# Residue swaps in a nanobody designed against a DUF1508 protein

The target was a DUF1508 domain-containing protein from a Gammaproteobacteria bacterium.

Target sequence: MNQKRAVEHYKDHELIFTAIPDKDGWRYTISIVTHKGDNSAVHSEQSDKAFGSDTLALQAAASHARQLVDENTSQ

Starting nanobody, numbered sequentially along the chain: QVQLQESGGGLVQAGGSLRLSCAGSGRTSDIIYMAWFRQAPGKEREFVSSIVIDVSSKVYRDSVKGRFTIARDNAANAVYLQMNSLKPEDTAVYYCAALLEGEDYLYWGQGTQVTVSS

Here is the predicted structure of the unmutated complex.
């Protein structure tokens, strides 16, 4: 089984999602790269649970990553 | 751990071209993102271009769009920056950076000087 990667650009952030096959289904990793001004920052997280498909994992990753960005920029 | 080494910098006249290379060694199979930054004397380091591995999603700083092209050679674990129509304001040290999956920081190369004379 091969991992799957997708990318989204959201509010000055590059969101990188990787769905990784696991014995329990599909897990995700997200990496949020910020190119704001002269600085670059990175934040990474991994899913706590497995998903039934790579599509479901990537959808969950995108929703979670957008939420993290929104919480970090809600001011 | 990954180590990055840039090459291909040099002196070129305005309007000319250069091709930068970034070669990685170490845990290169975990790299998910590579980027080029640059820093001119007396200025802060700034983003130039990036590519996400396996997706070929590319980003460019507005001032280089249409002139610079980032590309990856899948066989060599290398990233290139083709720089065309160079301008004196492109003069800087160019740095390669990489992100490994799951990590919260970028790895940086030593930099390569690009000097564009008018």
């Amino acid at each position: 089984m091969n991992q799957k990667r997708a990318v989204e650009h959201y509010k000055d952030h590059e969101l990188i999602f990787t769905a990784i096959p696991d014995k329990d289904g599909w897990r995700y990793t997200i990496s949020i790269v910020t190119h704001k001004g002269d600085n670059s920052a990175v934040h990474s997280e991994q899913s706590d649970k497995a998903f039934g498909s790579d599509t479901l994992a990537l959808q969950a990753a995108a929703s979670h990553a957008r939420q993290l960005v929104d919480e970090n920029t809600s001011q | 751990q990954v180590q990055l080494q840039e090459s291909g910098g040099g002196l070129v006249q305005a309007g000319g071209s250069l091709r930068l290379s970034c070669a990685g060694s170490g845990r290169t199979s975990d790299i998910i993102y590579m980027a080029w930054f640059r820093q001119a004397p007396g200025k802060e380091r700034e983003f130039v271009s990036s590519i996400v591995i396996d997706v070929s999603s590319k980003v460019y700083r507005d001032s280089v769009k249409g002139r610079f092209t980032i590309a990856r050679d899948n066989a060599a674990n290398a990233v290139y920056l083709q720089m065309n129509s160079l301008k004196p304001e492109d003069t800087a040290v160019y740095y390669c950076a990489a992100l490994l999956e799951g990590e919260d920081y970028l790895y940086w190369g030593q930099g390569t000087q690009v000097t564009v004379s008018s």

All structures and outcomes described here were computed predictions rather than measurements.

1. The first design combined Y33D in CDR1 with D104G in CDR3. The binder's Y33 had rested against target I16, V33 and H35 and hydrogen-bonded to H35, while its D104 had bonded to the backbone of target S44. The predicted hold was far looser than at the start. No reliable pose emerged, so the loss could not be traced to particular contacts or to either swap.

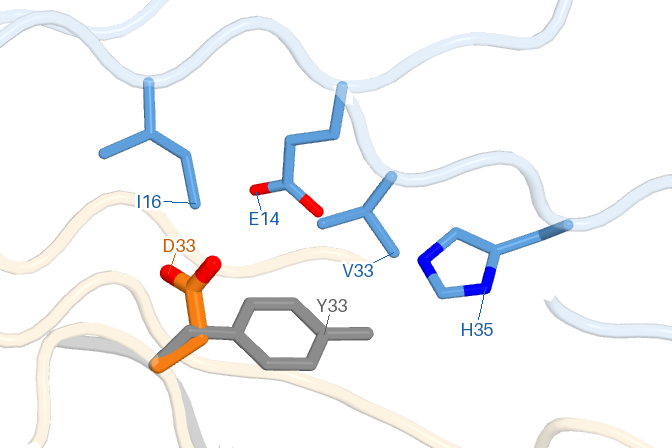
Y33D laid onto the earlier pose near target E14, I16, V33 and H35, with the old side chain gray, the new one orange and target residues blue. Each close-up shows one of several predicted models, with close polar atoms joined by dashes; the text counts only contacts that most of the models share.

2. I53V shortened a CDR2 residue whose backbone hydrogen-bonded to target R5. Judged against the starting design, the modelled hold was firmer, and this became the current lead. Valine kept the same backbone bond, so the contacts did not explain the gain.

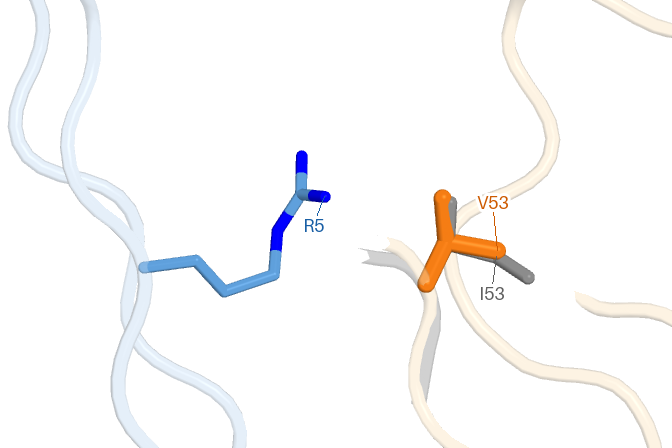
I53V beside target R5.

3. D104S replaced the binder aspartate that bonded to the backbone of target S44. The swap left the binder no more or less sticky in the prediction, and the current lead stood. Serine made the same bond, suggesting that it needed no negative charge.

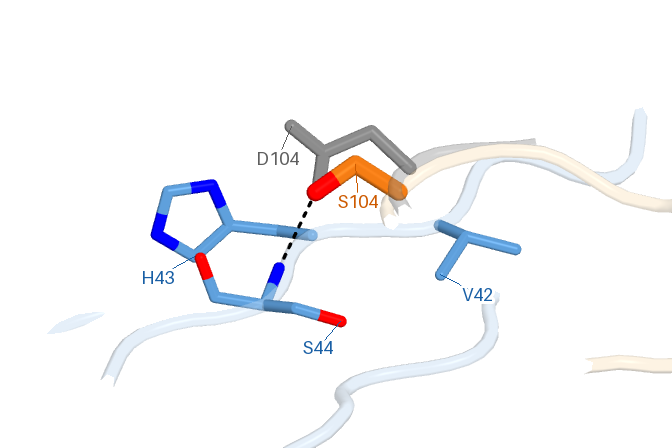
D104S with target V42, H43 and S44.

4. Y33E put an acid in place of the binder tyrosine that lay against target E14, I16 and V33 and bonded to H35. Binding was expected to fall far below that of the current lead. The binder adopted a different pose, with E33 forming a salt bridge to target R5. A carboxylate probably suited the original site poorly, given its nonpolar surface and acidic neighbor.

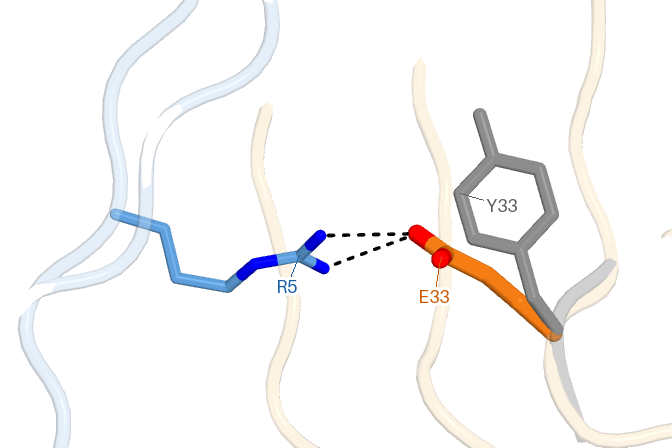
Y33E near target R5, with the earlier binder laid onto the variant's pose.

5. The binder was altered by G102R, at a CDR3 glycine that only grazed target S31 and S44. Its predicted grip stayed about the same, and the swap was set aside. Arginine reached target T29 and Q46 and hydrogen-bonded to Q46, a gain perhaps offset by the cost of ordering a long side chain.

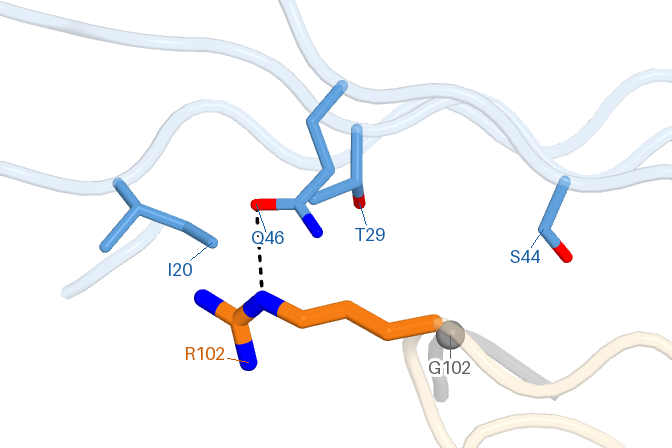
G102R with target I20, T29, S44 and Q46.

6. G102R and D104S were combined, replacing the glycine near target S31 and S44 and the aspartate bonded to the S44 backbone. The computed hold was neither tighter nor looser than the current lead's. Serine preserved that bond, and arginine again met target T29 and Q46, though close to the like charge of target R27. Swaps that were neutral separately thus remained neutral together.

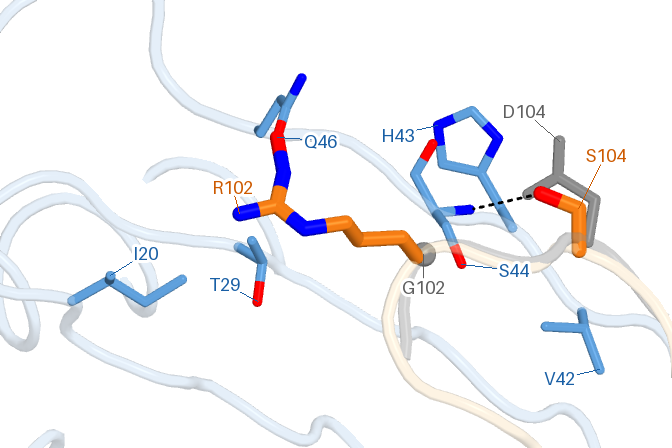
G102R and D104S with target I20, T29, V42, H43, S44 and Q46.

7. E101L was paired with G102R in CDR3. In the current lead, E101 formed a salt bridge with target R5, and G102 lightly brushed target S31 and S44. The variant's predicted hold was firmer, and both swaps were carried forward. L101 settled against target T18 and T29, R102 against Q46 and D104 against V42, while binder E103 and D104 lost their bonds to target S44. Since G102R alone had been neutral, leucine probably made the difference, alone or with arginine, by covering the threonine methyl groups.

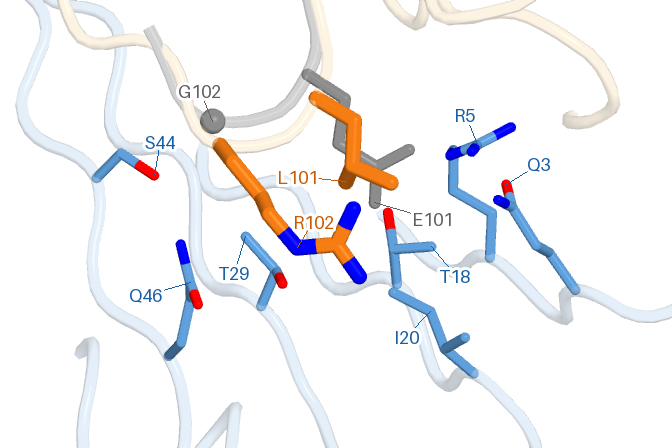
E101L and G102R among target Q3, R5, T18, I20, T29, S44 and Q46.

8. S50Y and V53Y placed tyrosines in CDR2, where S50 had hydrogen-bonded to target E14 and the V53 backbone to target R5. The pair rendered the modelled binder less sticky than the current lead. Both bonds persisted, with Y50 lying against target E14 and H35 and binder F37 also reaching H35. However, binder S57 left target V7, and binder D104 left target V42. The added bulk may have shifted the binder, though neither swap was tested alone.

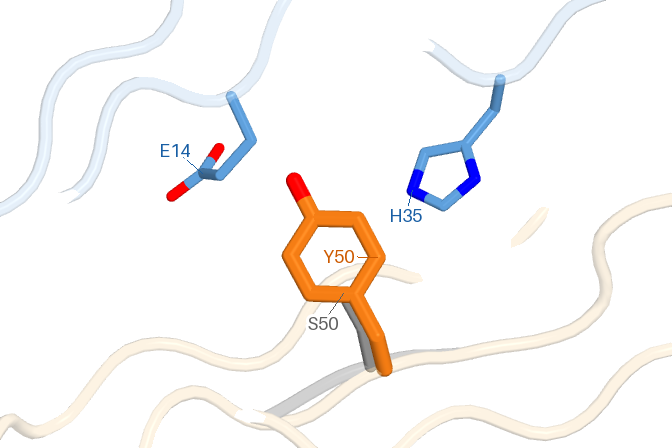
S50Y beside target E14 and H35.

9. Y33Q was made together with V52I in CDR2. The tyrosine had covered target I16 and V33 and bonded to H35, and the valine had touched target R5, V7 and I16. Binding was expected to decrease relative to the current lead. I52 kept the valine's partners, whereas Q33 retained target I16, gave up V33 and H35, and bonded to E14 as binder S50 ceased to. New contacts from binder I32 to target I16 and from D104 to the target S44 backbone apparently did not compensate. Loss of the ring was a plausible cause, but was not isolated.

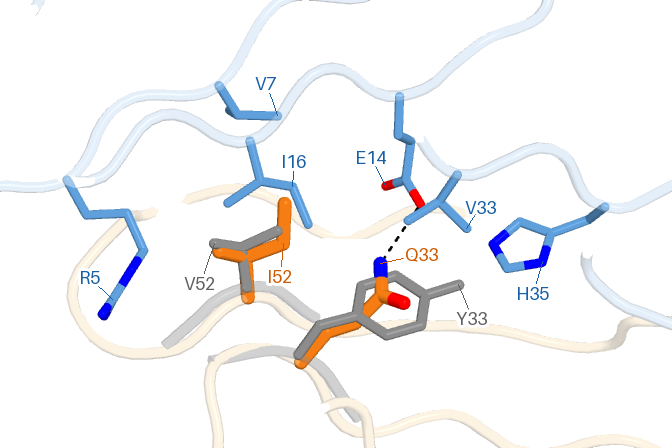
Y33Q and V52I with target R5, V7, E14, I16, V33 and H35.

10. The binder received Y33F and S57E, removing the hydroxyl that bonded to target H35 and adding charge at a CDR2 position touching target V7. Its predicted grip loosened. F33 lay against target E14, I16 and V33 without the H35 bond, and E57 still touched V7. Either the missing hydroxyl or an extra acid in the vicinity of target E14 could have been responsible.

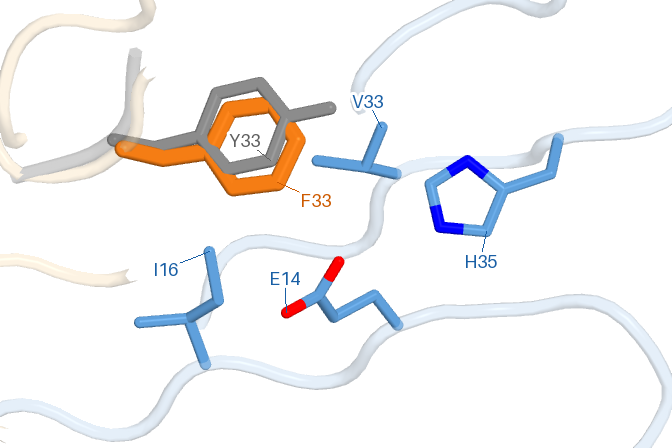
Y33F with target E14, I16, V33 and H35.

11. V53E and D104W replaced the valine whose backbone bonded to target R5 and the aspartate resting on target V42 and H43. The effect on the modelled hold was to weaken it. E53 scarcely reached R5, and W104 only skimmed target V42 and S44. Both positions had lost contact, so either swap might have contributed.

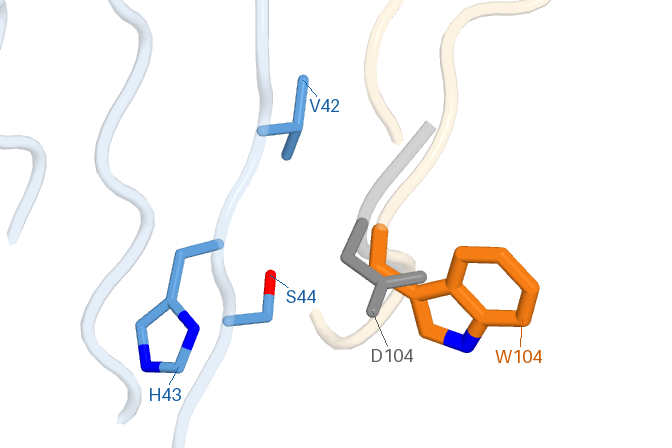
D104W near target V42, H43 and S44.

12. D104S was tried on the current lead, where the aspartate lay against target V42 and H43. Judged against that lead, the predicted hold was neither firmer nor looser, and the swap was not kept. Serine bonded to the backbone of target S44, apparently an even trade for the packing it gave up.

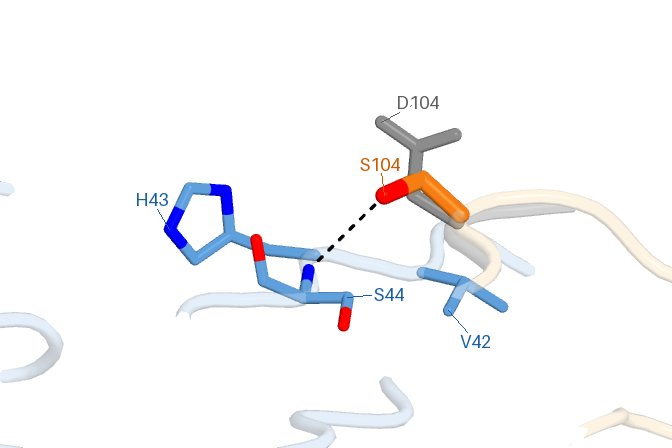
D104S beside target V42, H43 and S44.

13. V55P introduced proline at a CDR2 position that touched target R5 and V7. It made the binder less sticky in the prediction. P55 kept R5 but lost V7, and neighboring binder D54 exchanged its salt bridge with R5 for a backbone hydrogen bond. Proline's constrained backbone probably reshaped the loop.

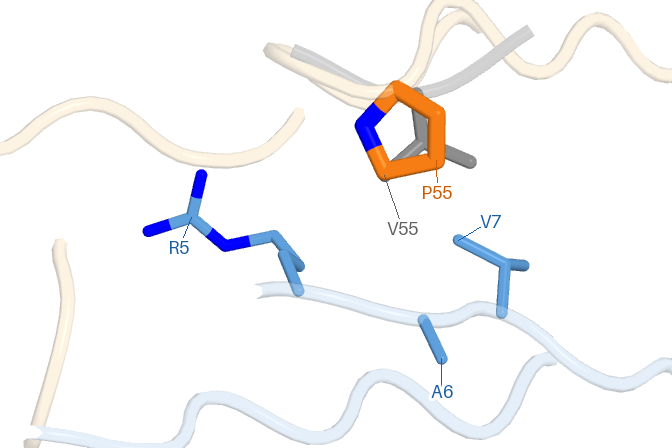
V55P with target R5, A6 and V7.

14. L99V and D104S were combined in CDR3, where L99 touched target V42 and D104 touched V42 and H43. Binding was expected to increase, and this design became the current lead. V99 stayed on V42, while S104 touched H43 and bonded to the target S44 backbone. Elsewhere, binder Y33 gained a hydrogen bond to target E14, framework E44 and R45 gained bonds to target D38, and binder L106 left V42. Because D104S alone had been neutral, the smaller residue at 99, perhaps helped by serine, likely let the binder seat more closely.

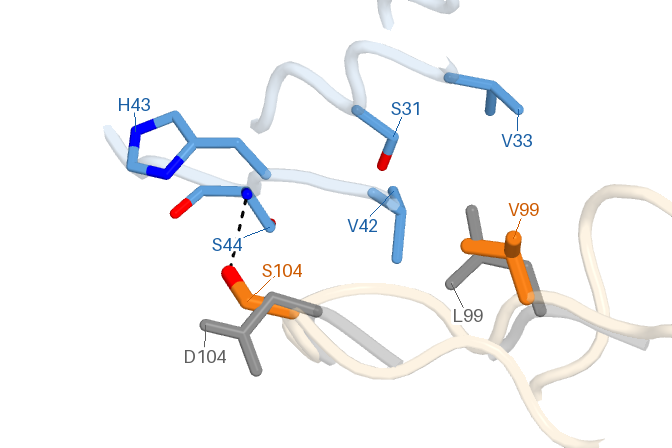
L99V and D104S with target S31, V33, V42, H43 and S44.

15. The binder was altered by Y33H and V59I. Its Y33 had bonded to target E14 and H35 and covered I16 and V33, while V59 in CDR2 had touched target H9. The computed grip slackened. H33 kept the E14 bond and I16 contact but lost V33 and H35, I59 touched E14 instead of H9, and the framework bonds to target D38 disappeared. Histidine may have been too short to span the tyrosine's site, although V59I could also have mattered.

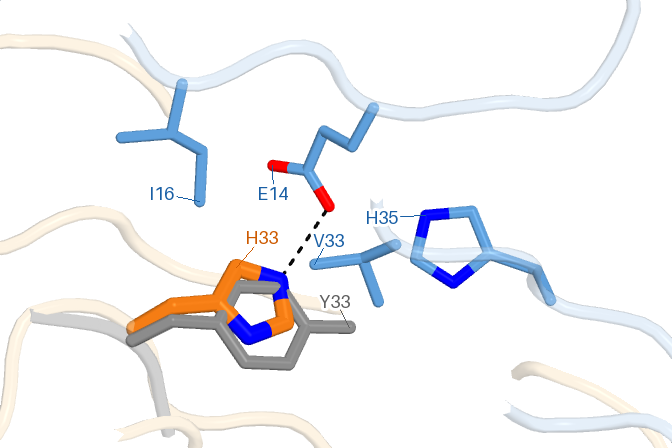
Y33H among target E14, I16, V33 and H35.

16. V59Q and R102Y changed the binder residues resting on target H9 and Q46, respectively. The predicted hold was looser than the current lead's. Q59 added a hydrogen bond to H9, Y102 touched target I20 as well as Q46, and binder L106 regained target V42. These gains were perhaps outweighed by the lost bonds from binder Y33 to target E14 and from binder R45 to target D38, but the swaps' effects could not be separated.

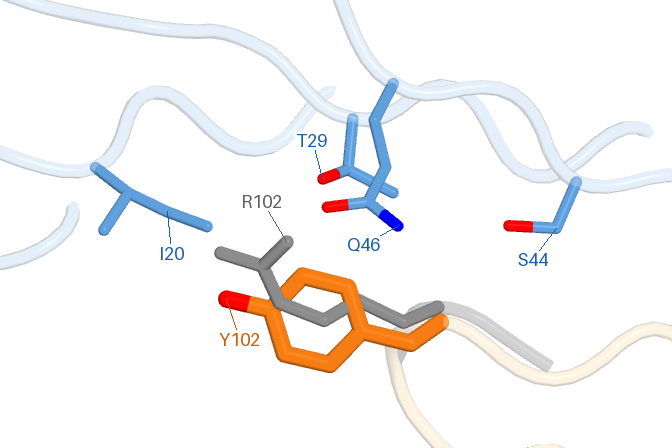
R102Y with target I20, T29, S44 and Q46.

17. S104L replaced the binder serine that touched target H43 and bonded to the S44 backbone. Compared with the current lead, the modelled hold was weaker. Leucine lay against both residues, but its side chain could not hydrogen-bond, suggesting that this strand preferred a small polar partner.

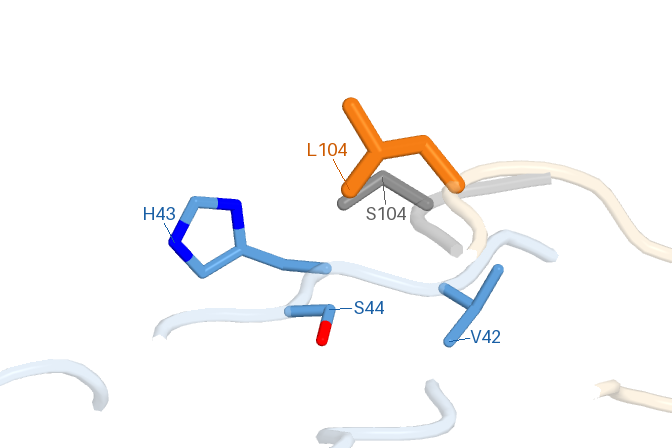
S104L beside target V42, H43 and S44.

18. R102Q and L106D altered CDR3 residues that touched target Q46 and S40, respectively. Together they rendered the binder far less sticky in the prediction. Q102 bonded to target T29 and Q46, D106 lay against target V42, and binder F37 and S57 picked up target N39 and E14. Binder Y33 lost its bond to E14, and the framework lost its bonds to target D38. Placing a charge against nonpolar V42 was a plausible cost, although neither swap was isolated.

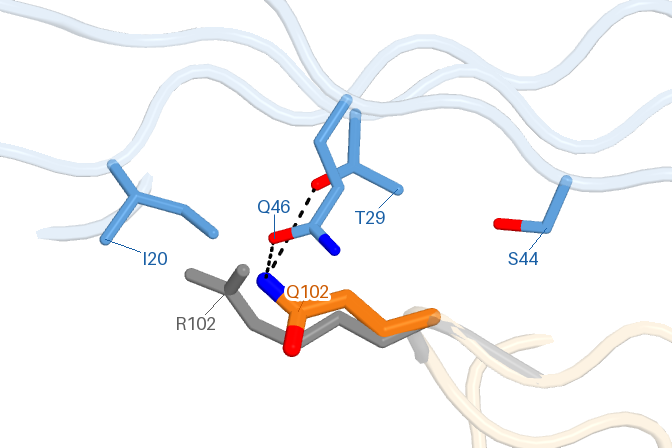
R102Q with target I20, T29, S44 and Q46.

19. S57R lengthened the CDR2 residue that touched target V7. Binding was expected to stay level with the current lead, which was retained. Arginine kept V7 and formed a salt bridge with target E14, but binder Y33 and S50 lost their bonds to E14. The new interaction seemed merely to replace the existing ones.

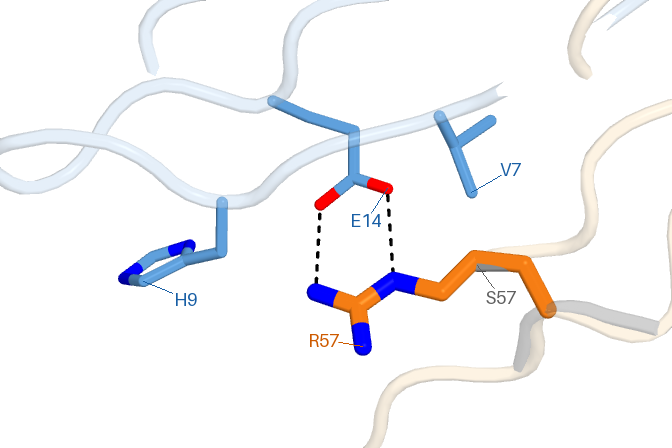
S57R near target V7, H9 and E14.

The best design overall was design 14, which carried I53V, L99V, E101L, G102R and D104S. It was predicted to bind far better than the start, with a confidently modelled interface.

Final sequence: QVQLQESGGGLVQAGGSLRLSCAGSGRTSDIIYMAWFRQAPGKEREFVSSIVVDVSSKVYRDSVKGRFTIARDNAANAVYLQMNSLKPEDTAVYYCAAVLLRESYLYWGQGTQVTVSS

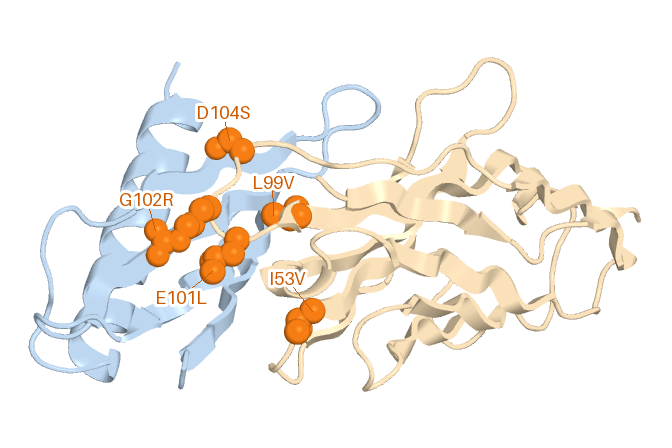
The final complex, with the target pale blue, the binder pale orange and side chains that differ from the start as orange spheres.

The predictions favored tyrosine at binder position 33, where its ring covered target I16 and V33 and its hydroxyl bonded to E14 and H35. Every design that replaced it fared worse, and those with an acid there far worse, although only Y33E was tested alone. In CDR2, they favored compact residues: V52 and V55 against target R5 and V7, V53 bonding to R5 through its backbone, and V59 on target H9. Binder D54 supplied a salt bridge to R5 and S50 a hydrogen bond to E14. The framework also took part, with F37 on target S40, F47 on H35, and E44 and R45 bonded to D38.

In CDR3, the favored combination was valine at 99 against target V42, leucine at 101 over target T18 and T29, and a small polar residue at 104 beside the target S44 backbone. Arginine at 102 was tolerated but brought no gain by itself. The predictions argued against proline at binder position 55 and leucine at 104 and, less certainly because the swaps came in pairs, against bulk at 50 and 53, tryptophan at 104, and acids at 53, 57 and 106. Added hydrogen bonds or salt bridges were no guarantee of tighter predicted binding, particularly when they came at the expense of existing bonds to target E14 and D38.